# Design review of a minibinder against a Salinicola DUF968 protein

The target was a DUF968 domain-containing protein from Salinicola.

Target sequence: MKRTALKRKTALTARQPMRRKSPRKREASPKPRKTDPRFRSPAYLRWVRSMPCCVCLQDATDAHHVIGLGWGLSGMGMTAPDSFAMPACRECHGDIHRDPELQRHQSDWLLQIIGYGLRQFPAGPIHDALIEARTFVMSKWEGSQ

Starting binder sequence: QLYRILRLHGNIFGGTWPIKAYVVKKRREKNGPGLRPKPIKVSKEELKEAWEEVKKLLREYLKDDPEVEKIIKETDEEIKRAIQ

The predicted pose of the binder on its target:
């Protein structure tokens, strides 16, 4: 049972039919490099949303992915890995996007939530991603302290 | 509200974040909601006082939970570390 949908996309040689407005691949080049997926974990984000908001300490509803620090982790069309998310209520989530001063606190908030996450997920892919995220944030945090 | 703060023990308890959230809830009950969010600071004295209150509430409301004393012990260690 196959559906001939619009977006199969993308790939030539039957490798990747679909993908959004994925452009057709040309056959003139070598095999394209696989896209490395960023760490994504619905289980981790669900846990992040169970923590108090990083700004106001009331119940969170959202997992806010780090933005605005010049780290190269986010930008138009791309969100940071899920290991760089922090809990926020809806109001504060919007405030972080609007306020560069709040954005400057994200590294401290990340170190705290990652620390709790390493205890909550003591082994496995989430734990490994959090170790990498902590190392990354520490490298940026020391440079700016 | 309080129940949600106390329920965090099953997911992630082992730090001061839920106790800081309790302080903020008490501030809101006393003073009403803030007009403008800012990063919230909780003093060492506030953290210590709030922990004593939360510890009493944990024992009162979760006395039948077999993990409550473990949570208290772990949280005592984290609070000591945070206020030293």
């Amino acid at each position: 049972m196959k559906r001939t949908a619009l977006k199969r996309k993308t790939a030539l040689t039957a490798r990747q039919p679909m993908r959004r407005k994925s452009p057709r691949k040309r056959e003139a080049s070598p095999k394209p490099r696989k896209t490395d997926p960023r760490f994504r974990s619905p289980a981790y984000l669900r846990w992040v949303r169970s923590m108090p908001c990083c700004v106001c300490l009331q119940d969170a509803t959202d997992a806010h992915h780090v933005i605005g620090l010049g780290w190269g982790l986010s930008g138009m069309g791309m969100t940071a890995p899920d290991s760089f998310a922090m809990p926020a209520c809806r109001e504060c989530h919007g405030d972080i996007h609007r306020d560069p001063e709040l954005q400057r606190h994200q590294s401290d908030w990340l170190l705290q939530i990652i620390g709790y996450g390493l205890r909550q997920f003591p082994a496995g892919p989430i734990h490994d991603a959090l170790i990498e995220a902590r190392t990354f944030v520490m490298s940026k945090w020391e440079g700016s302290q | 509200q309080l129940y949600r703060i106390l329920r965090l023990h099953g997911n992630i308890f082992g730090g001061t974040w839920p106790i800081k959230a309790y302080v903020v809830k008490k501030r809101r009950e006393k003073n009403g909601p803030g007009l403008r969010p800012k990063p919230i600071k909780v003093s060492k004295e506030e953290l210590k006082e709030a922990w004593e209150e939360v510890k009493k509430l944990l024992r009162e409301y979760l006395k039948d939970d077999p993990e409550v004393e473990k949570i208290i012990k772990e949280t005592d260690e984290e609070i000591k570390r945070a206020i030293q």

All structures and binding changes described here came from computational prediction, and none was measured.

## The binder's long loop and second helix

The first candidate combined binder mutations Pro37 to Trp, Pro39 to Asn and Ile40 to Phe, and was predicted to bind less tightly than the starting design. All three lay in the long loop after the second helix. Neither design could be placed reliably on the target, so contacts offered no explanation, and the start remained the running best.

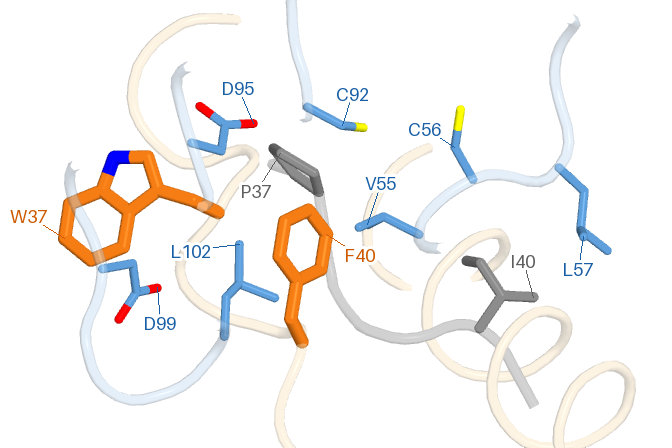
Binder Pro37 to Trp and Ile40 to Phe, with old side chains gray, new ones orange, and target residues including Val55, Cys56 and Leu57 blue. In every panel, a dashed line is a polar contact in that particular model; some don't hold up in repeat predictions, and the text doesn't count them.

With Asn11 to Asp, Ala21 to Lys and Pro39 to Asn, the binder's predicted hold loosened. Position 21 sat in the second helix and the others in loops. Again there was no dependable complex to interpret, and the mutations were dropped.

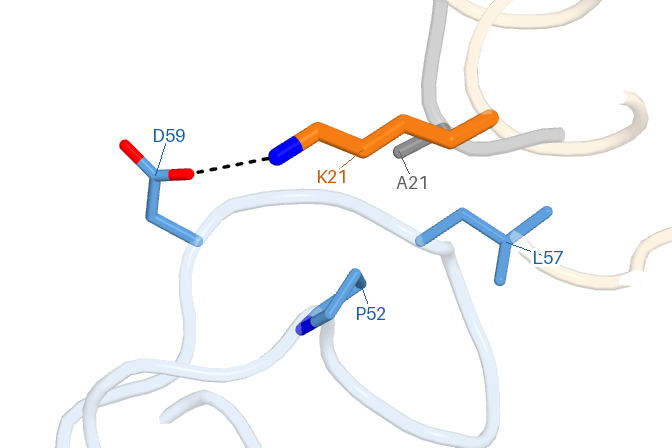
Binder Ala21 to Lys beside target Pro52, Leu57 and Asp59.

With Arg28 to Glu, the binder was expected to hold the target about as firmly as before. This charge reversal in the second helix left the placement uncertain and was not kept.

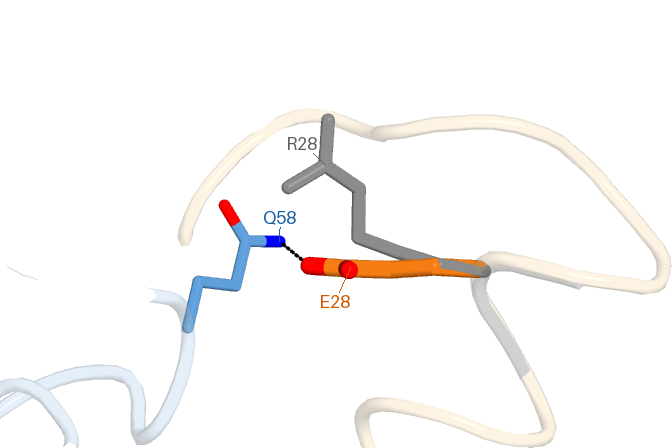
Binder Arg28 to Glu, overlaid near target Gln58.

Leu8 to Tyr, Thr16 to Pro and Lys25 to Arg together moved predicted binding upward, and a well-defined complex emerged. Pro16, early in the second helix, only grazed target Tyr116, while loop residue Tyr8 and helical Arg25 made no lasting contact. Proline may have steadied the start of the helix, but no mutation could be credited alone. This candidate became the running best.

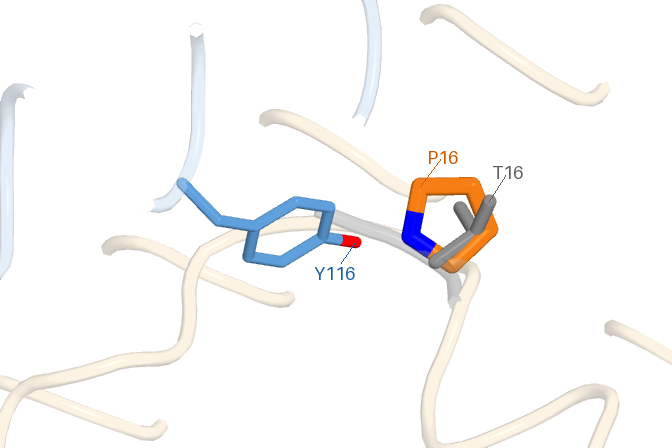
Binder Thr16 to Pro, overlaid near target Tyr116.

## The target surface around Pro52 and Tyr116

Trp17 to Val greatly destabilized the modelled complex. From the binder's second helix, the tryptophan had lain against target Pro52, Cys54, Pro87, Gln112, Ile113 and Tyr116, and hydrogen-bonded to the Pro52 backbone. Valine, whose side chain cannot make that bond, was probably too small for this largely nonpolar patch. The variant had no reliable placement, and Trp17 stayed.

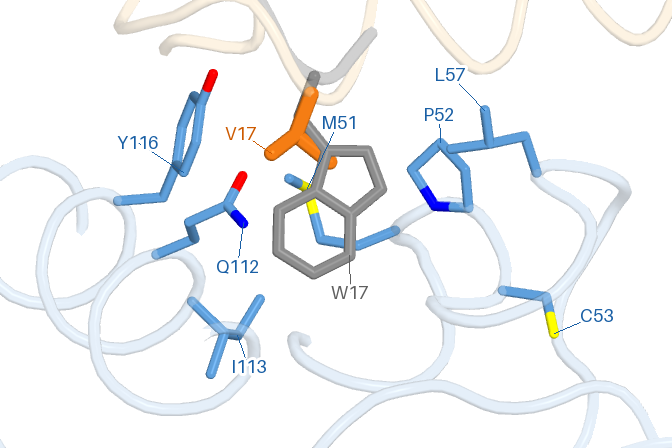
Binder Trp17 to Val, laid onto the earlier pose among target Pro52, Gln112, Ile113 and Tyr116.

The Gly15 to Asn variant was predicted to bind more tightly than the running best. In the loop before the second helix, glycine had made a backbone hydrogen bond to target Tyr116, whereas asparagine rested against both Met51 and Tyr116. The binder shifted, so that its Asn11 gained a hydrogen bond to target Ser50 and its Pro16 settled against Tyr116. In exchange, Tyr116 lost its bond to the binder's Trp17 backbone and its packing with Pro18, and binder Arg36 stopped packing against target Glu91. The new seating apparently outweighed those losses, and Asn15 was carried forward.

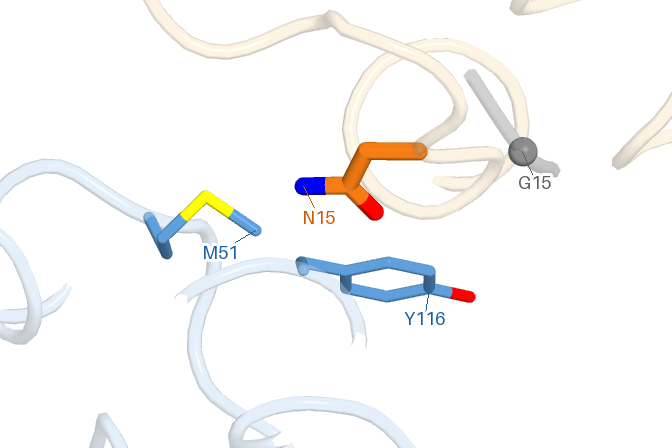
Binder Gly15 to Asn beside target Met51 and Tyr116.

With Asn15 to Arg, Pro16 to Ile and Lys38 to Val, the computed hold loosened sharply. Binder Asn15 and Pro16 had both leaned on target Tyr116, while Lys38 in the long loop had touched target Val55 and Cys92 and formed a salt bridge with Asp95. Disturbing either region could explain why no clear complex remained. The candidate was set aside.

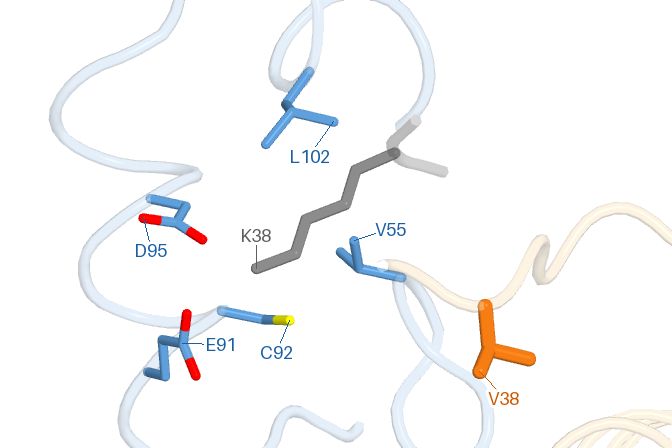
Binder Lys38 to Val, laid onto the earlier pose near target Val55, Cys92 and Asp95.

With Tyr8 to Trp, Trp17 to Tyr and Arg81 to Glu, the binder was predicted to hold far less firmly. Its Tyr8 had by then come to cover target Ser50, Met51 and Pro52, with hydrogen bonds to the Ser50 backbone and Asp59. Trp17 had occupied its nonpolar patch and bonded to target Gln112, while Arg81 in the fourth helix had no stable partner. The smaller ring at 17 was a plausible but unisolated cause. The candidate lacked a settled position and was dropped.

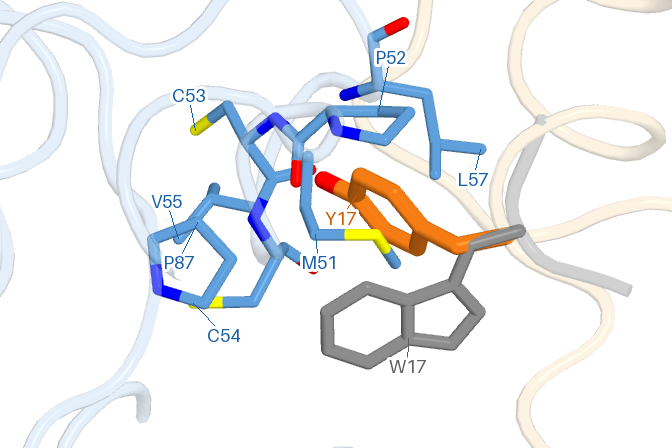
Binder Trp17 to Tyr, laid onto the earlier pose among target Met51, Pro52, Cys54 and Pro87.

## The interface edges and the target's Val55 loop

Arg4 to Leu, Asn11 to Ser and Pro39 to Ser sent predicted binding steeply downward. Arg4, in the binder's first helix, had formed a salt bridge with target Asp59, and Asn11 had hydrogen-bonded to target Trp47 and Ser50. Pro39 had nestled against target Val55, Leu102, His105 and Trp109. Giving up charge, polar reach and nonpolar surface at once may explain why the placement became uncertain. None of the mutations was kept.

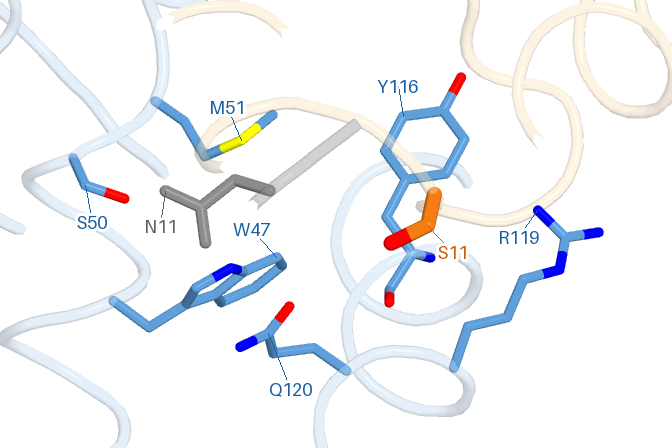
Binder Asn11 to Ser, laid onto the earlier pose near target Trp47, Ser50 and Met51.

Val42 to Arg strongly destabilized the predicted complex and was discarded. This binder loop valine had only brushed target Leu57, yet with arginine no dependable arrangement was found. A long charged side chain may have been awkward beside leucine, but so light a contact did not explain the size of the loss.

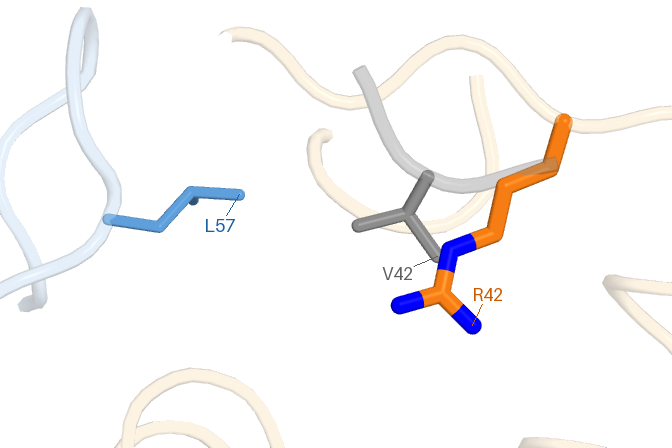
Binder Val42 to Arg, laid onto the earlier pose beside target Leu57.

The Tyr61 to Glu variant was computed to bind less tightly than the running best. Neither residue at this third-helix position engaged the target consistently, but the salt bridge from binder Arg4 to target Asp59 disappeared. That suggested an indirect effect through the binder's fold, and Tyr61 stayed.

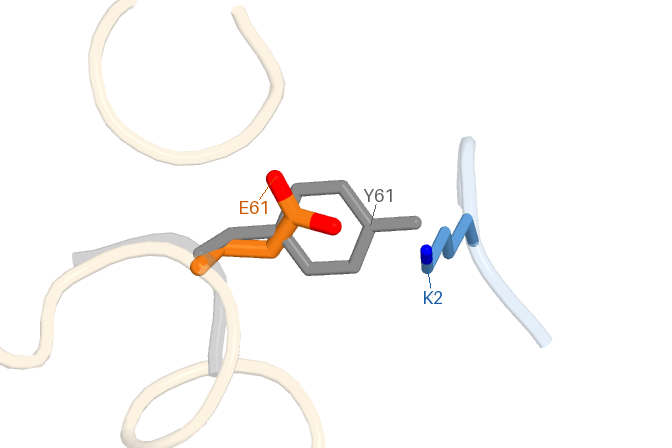
Binder Tyr61 to Glu, overlaid with target Lys2 in view.

With Arg28 to Ser, Pro39 to Leu and Ile40 to Met, the modelled hold loosened greatly. Binder Arg28 had rested on target Gln58, and Pro39 on the patch around target Leu102. Ile40 had touched target Cys56 and shared a backbone hydrogen bond with Val55. The variant could not be positioned with confidence, so the loss could not be apportioned, and all three were dropped.

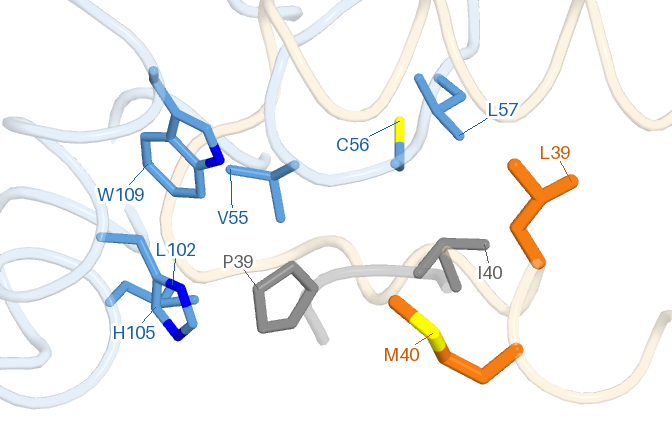
Binder Pro39 to Leu and Ile40 to Met, laid onto the earlier pose near target Val55, Cys56, Leu102 and His105.

With Asn15 to Gly, Pro16 to Glu and Ile40 to Phe, the binder was expected to hold much less firmly. The first two removed side chains that had met target Tyr116, and the third put a bulky ring where isoleucine had met target Cys56. Undoing the favorable Asn15 probably contributed, though the others may have too. No clear complex remained, and the running best stood.

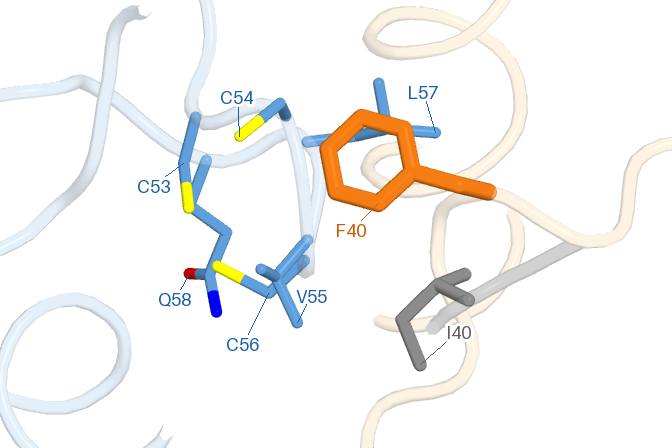
Binder Ile40 to Phe, laid onto the earlier pose beside target Val55, Cys56 and Leu57.

## The binder's fourth helix and position 17

Arg81 to Ser moved predicted binding downward and was not adopted. Neither side chain at this fourth-helix position kept a contact with the target, so the contacts did not account for the decline. Serine's weaker preference for helices was one possible reason.

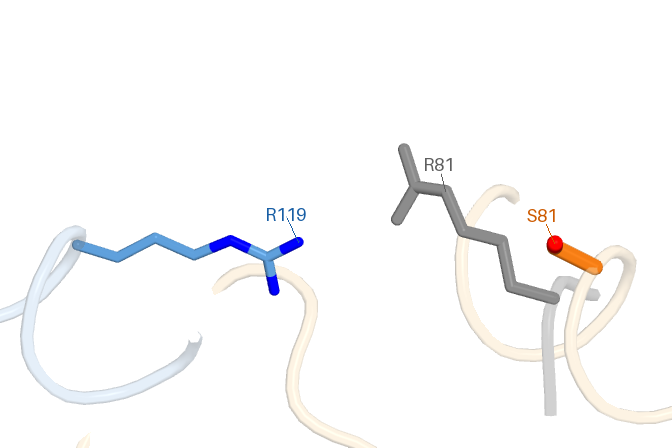
Binder Arg81 to Ser with target Arg119.

Trp17 to Phe severely destabilized the computed complex, leaving the binder without a reliable position. Phenylalanine kept an aromatic ring but lacked the breadth that had spanned the patch from target Met51 to Tyr116, and the ring nitrogen that had bonded to Gln112. As a lone mutation, it indicated that aromatic character was not enough here. Trp17 was retained.

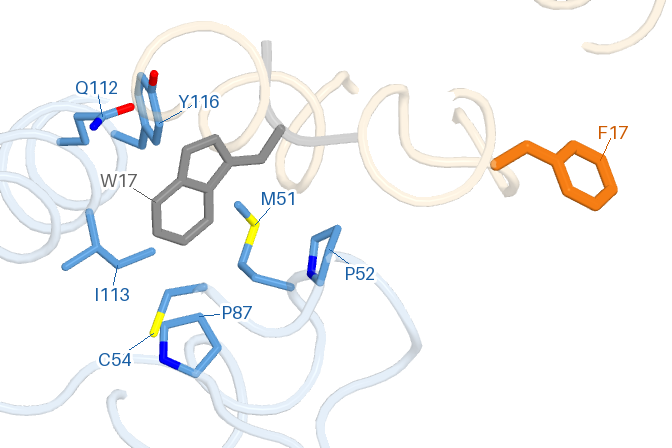
Binder Trp17 to Phe, laid onto the earlier pose among target Met51, Pro52, Gln112 and Tyr116.

The candidate with Tyr8 to Gln, Asn11 to Gln and Trp17 to Glu was predicted to bind far less tightly than the running best. It altered two binder residues that had bonded to target Ser50 and put a charge where tryptophan had covered nonpolar surface. Given the single mutations at 17, glutamate was the likeliest cause. The candidate had no trustworthy placement and was rejected.

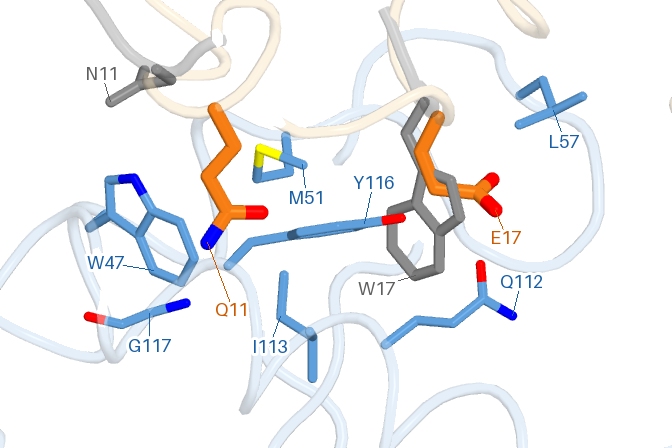
Binder Trp17 to Glu and Asn11 to Gln, laid onto the earlier pose near target Trp47, Met51, Gln112 and Tyr116.

## The target stretch from Ser50 to Leu57

With Tyr8 to Ile, Pro39 to Leu and Ile40 to Pro, the predicted hold tightened. Ile8 gave up the tyrosine's contacts, showing that they were dispensable in this combination. Leu39 lay against target Leu102 and His105 and took over the backbone hydrogen bond with Val55 from position 40, where proline now touched target Cys56 and Leu57.

Elsewhere, binder Trp17 regained its bond to the target Pro52 backbone, Asn11 replaced Asn15 against target Met51, and Ala21 replaced Lys20 against target Leu57. Leu39 had fared badly alongside Ser28 and Met40, so context seemed to matter. Proline has no backbone hydrogen to donate and may have encouraged the loop to pair differently. All three mutations entered the running best.

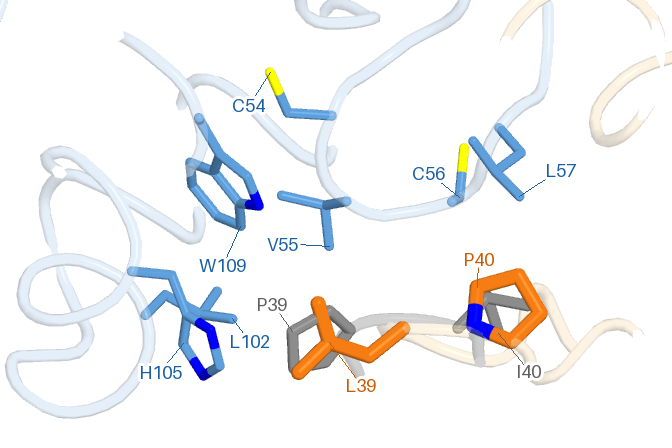
Binder Pro39 to Leu and Ile40 to Pro beside target Val55, Cys56, Leu57, Leu102 and His105.

With Phe13 to Met, Pro18 to Leu and Leu35 to Glu, the binder was predicted to hold more firmly. In the second helix, Pro18 had scarcely reached target Pro52, whereas Leu18 sat against both Met51 and Pro52. Loop residues Met13 and Glu35 had no regular partners, and the backbone bond from position 13 to target Arg119 was gone.

Binder Trp17 gained contact with target Trp109, while Asn11 left target Met51. Binder Lys38 traded its packing against target Val55 and Asp95 for contact with Leu102 and a salt bridge to Asp99. Better nonpolar coverage by Leu18 was a reasonable explanation, though it was never tested alone. The three mutations were kept.

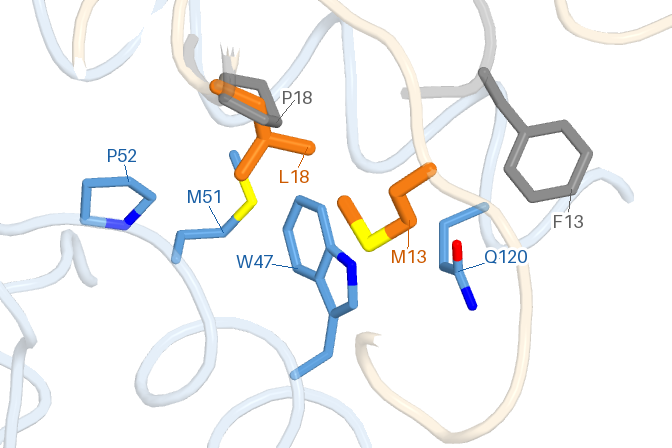
Binder Phe13 to Met and Pro18 to Leu, overlaid near target Trp47, Met51, Pro52 and Gln120.

## The whole interface

That candidate was the best overall, with a confidently modelled interface and far better predicted binding than the start.

Final binder sequence: QLYRILRIHGNIMGNPWLIKAYVVRKRREKNGPGERPKLPKVSKEELKEAWEEVKKLLREYLKDDPEVEKIIKETDEEIKRAIQ

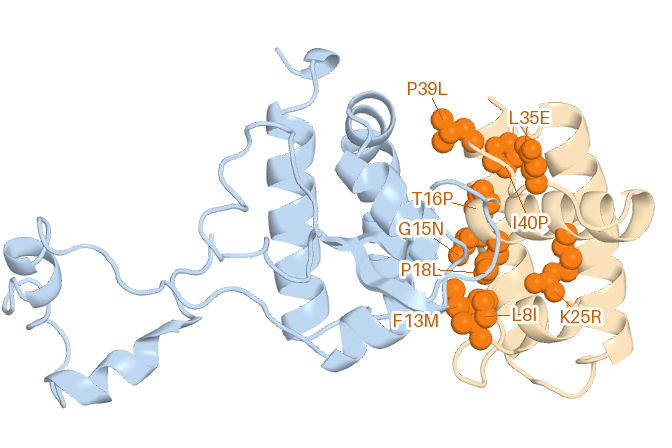
The final complex, with the target pale blue, the binder pale orange, and side chains that differ from the start as orange spheres.

The predictions most clearly favored tryptophan at binder position 17, spread over target Met51, Pro52, Cys54, Pro87, Trp109, Gln112, Ile113 and Tyr116 and bonded to the Pro52 backbone. Around it they favored Asn15 and Pro16 against target Tyr116, and aliphatic side chains at 18, 21 and 24 along target Met51, Pro52 and Leu57. In the long loop, the preferred design paired Leu39 with Pro40, keeping a backbone bond to target Val55 and nonpolar contact with Leu102, Cys56 and Leu57. Of the retained mutations, only Asn15 was tested alone.

Complementary charges bordered these contacts. Binder Arg4 and Arg25 paired with target Asp59, Arg36 with target Glu91, Lys38 with target Asp99, and Glu74 and Glu78 with target Arg119, although their separate contributions remained unknown.

The predictions argued against replacing Trp17, even with phenylalanine, and against arginine at 42. Combinations that replaced Asn15 and Pro16, or put phenylalanine or methionine at 40, also fared poorly. Glutamate at 61 and serine at 81 each weakened predicted binding, so positions without steady target contacts could not be assumed free to change.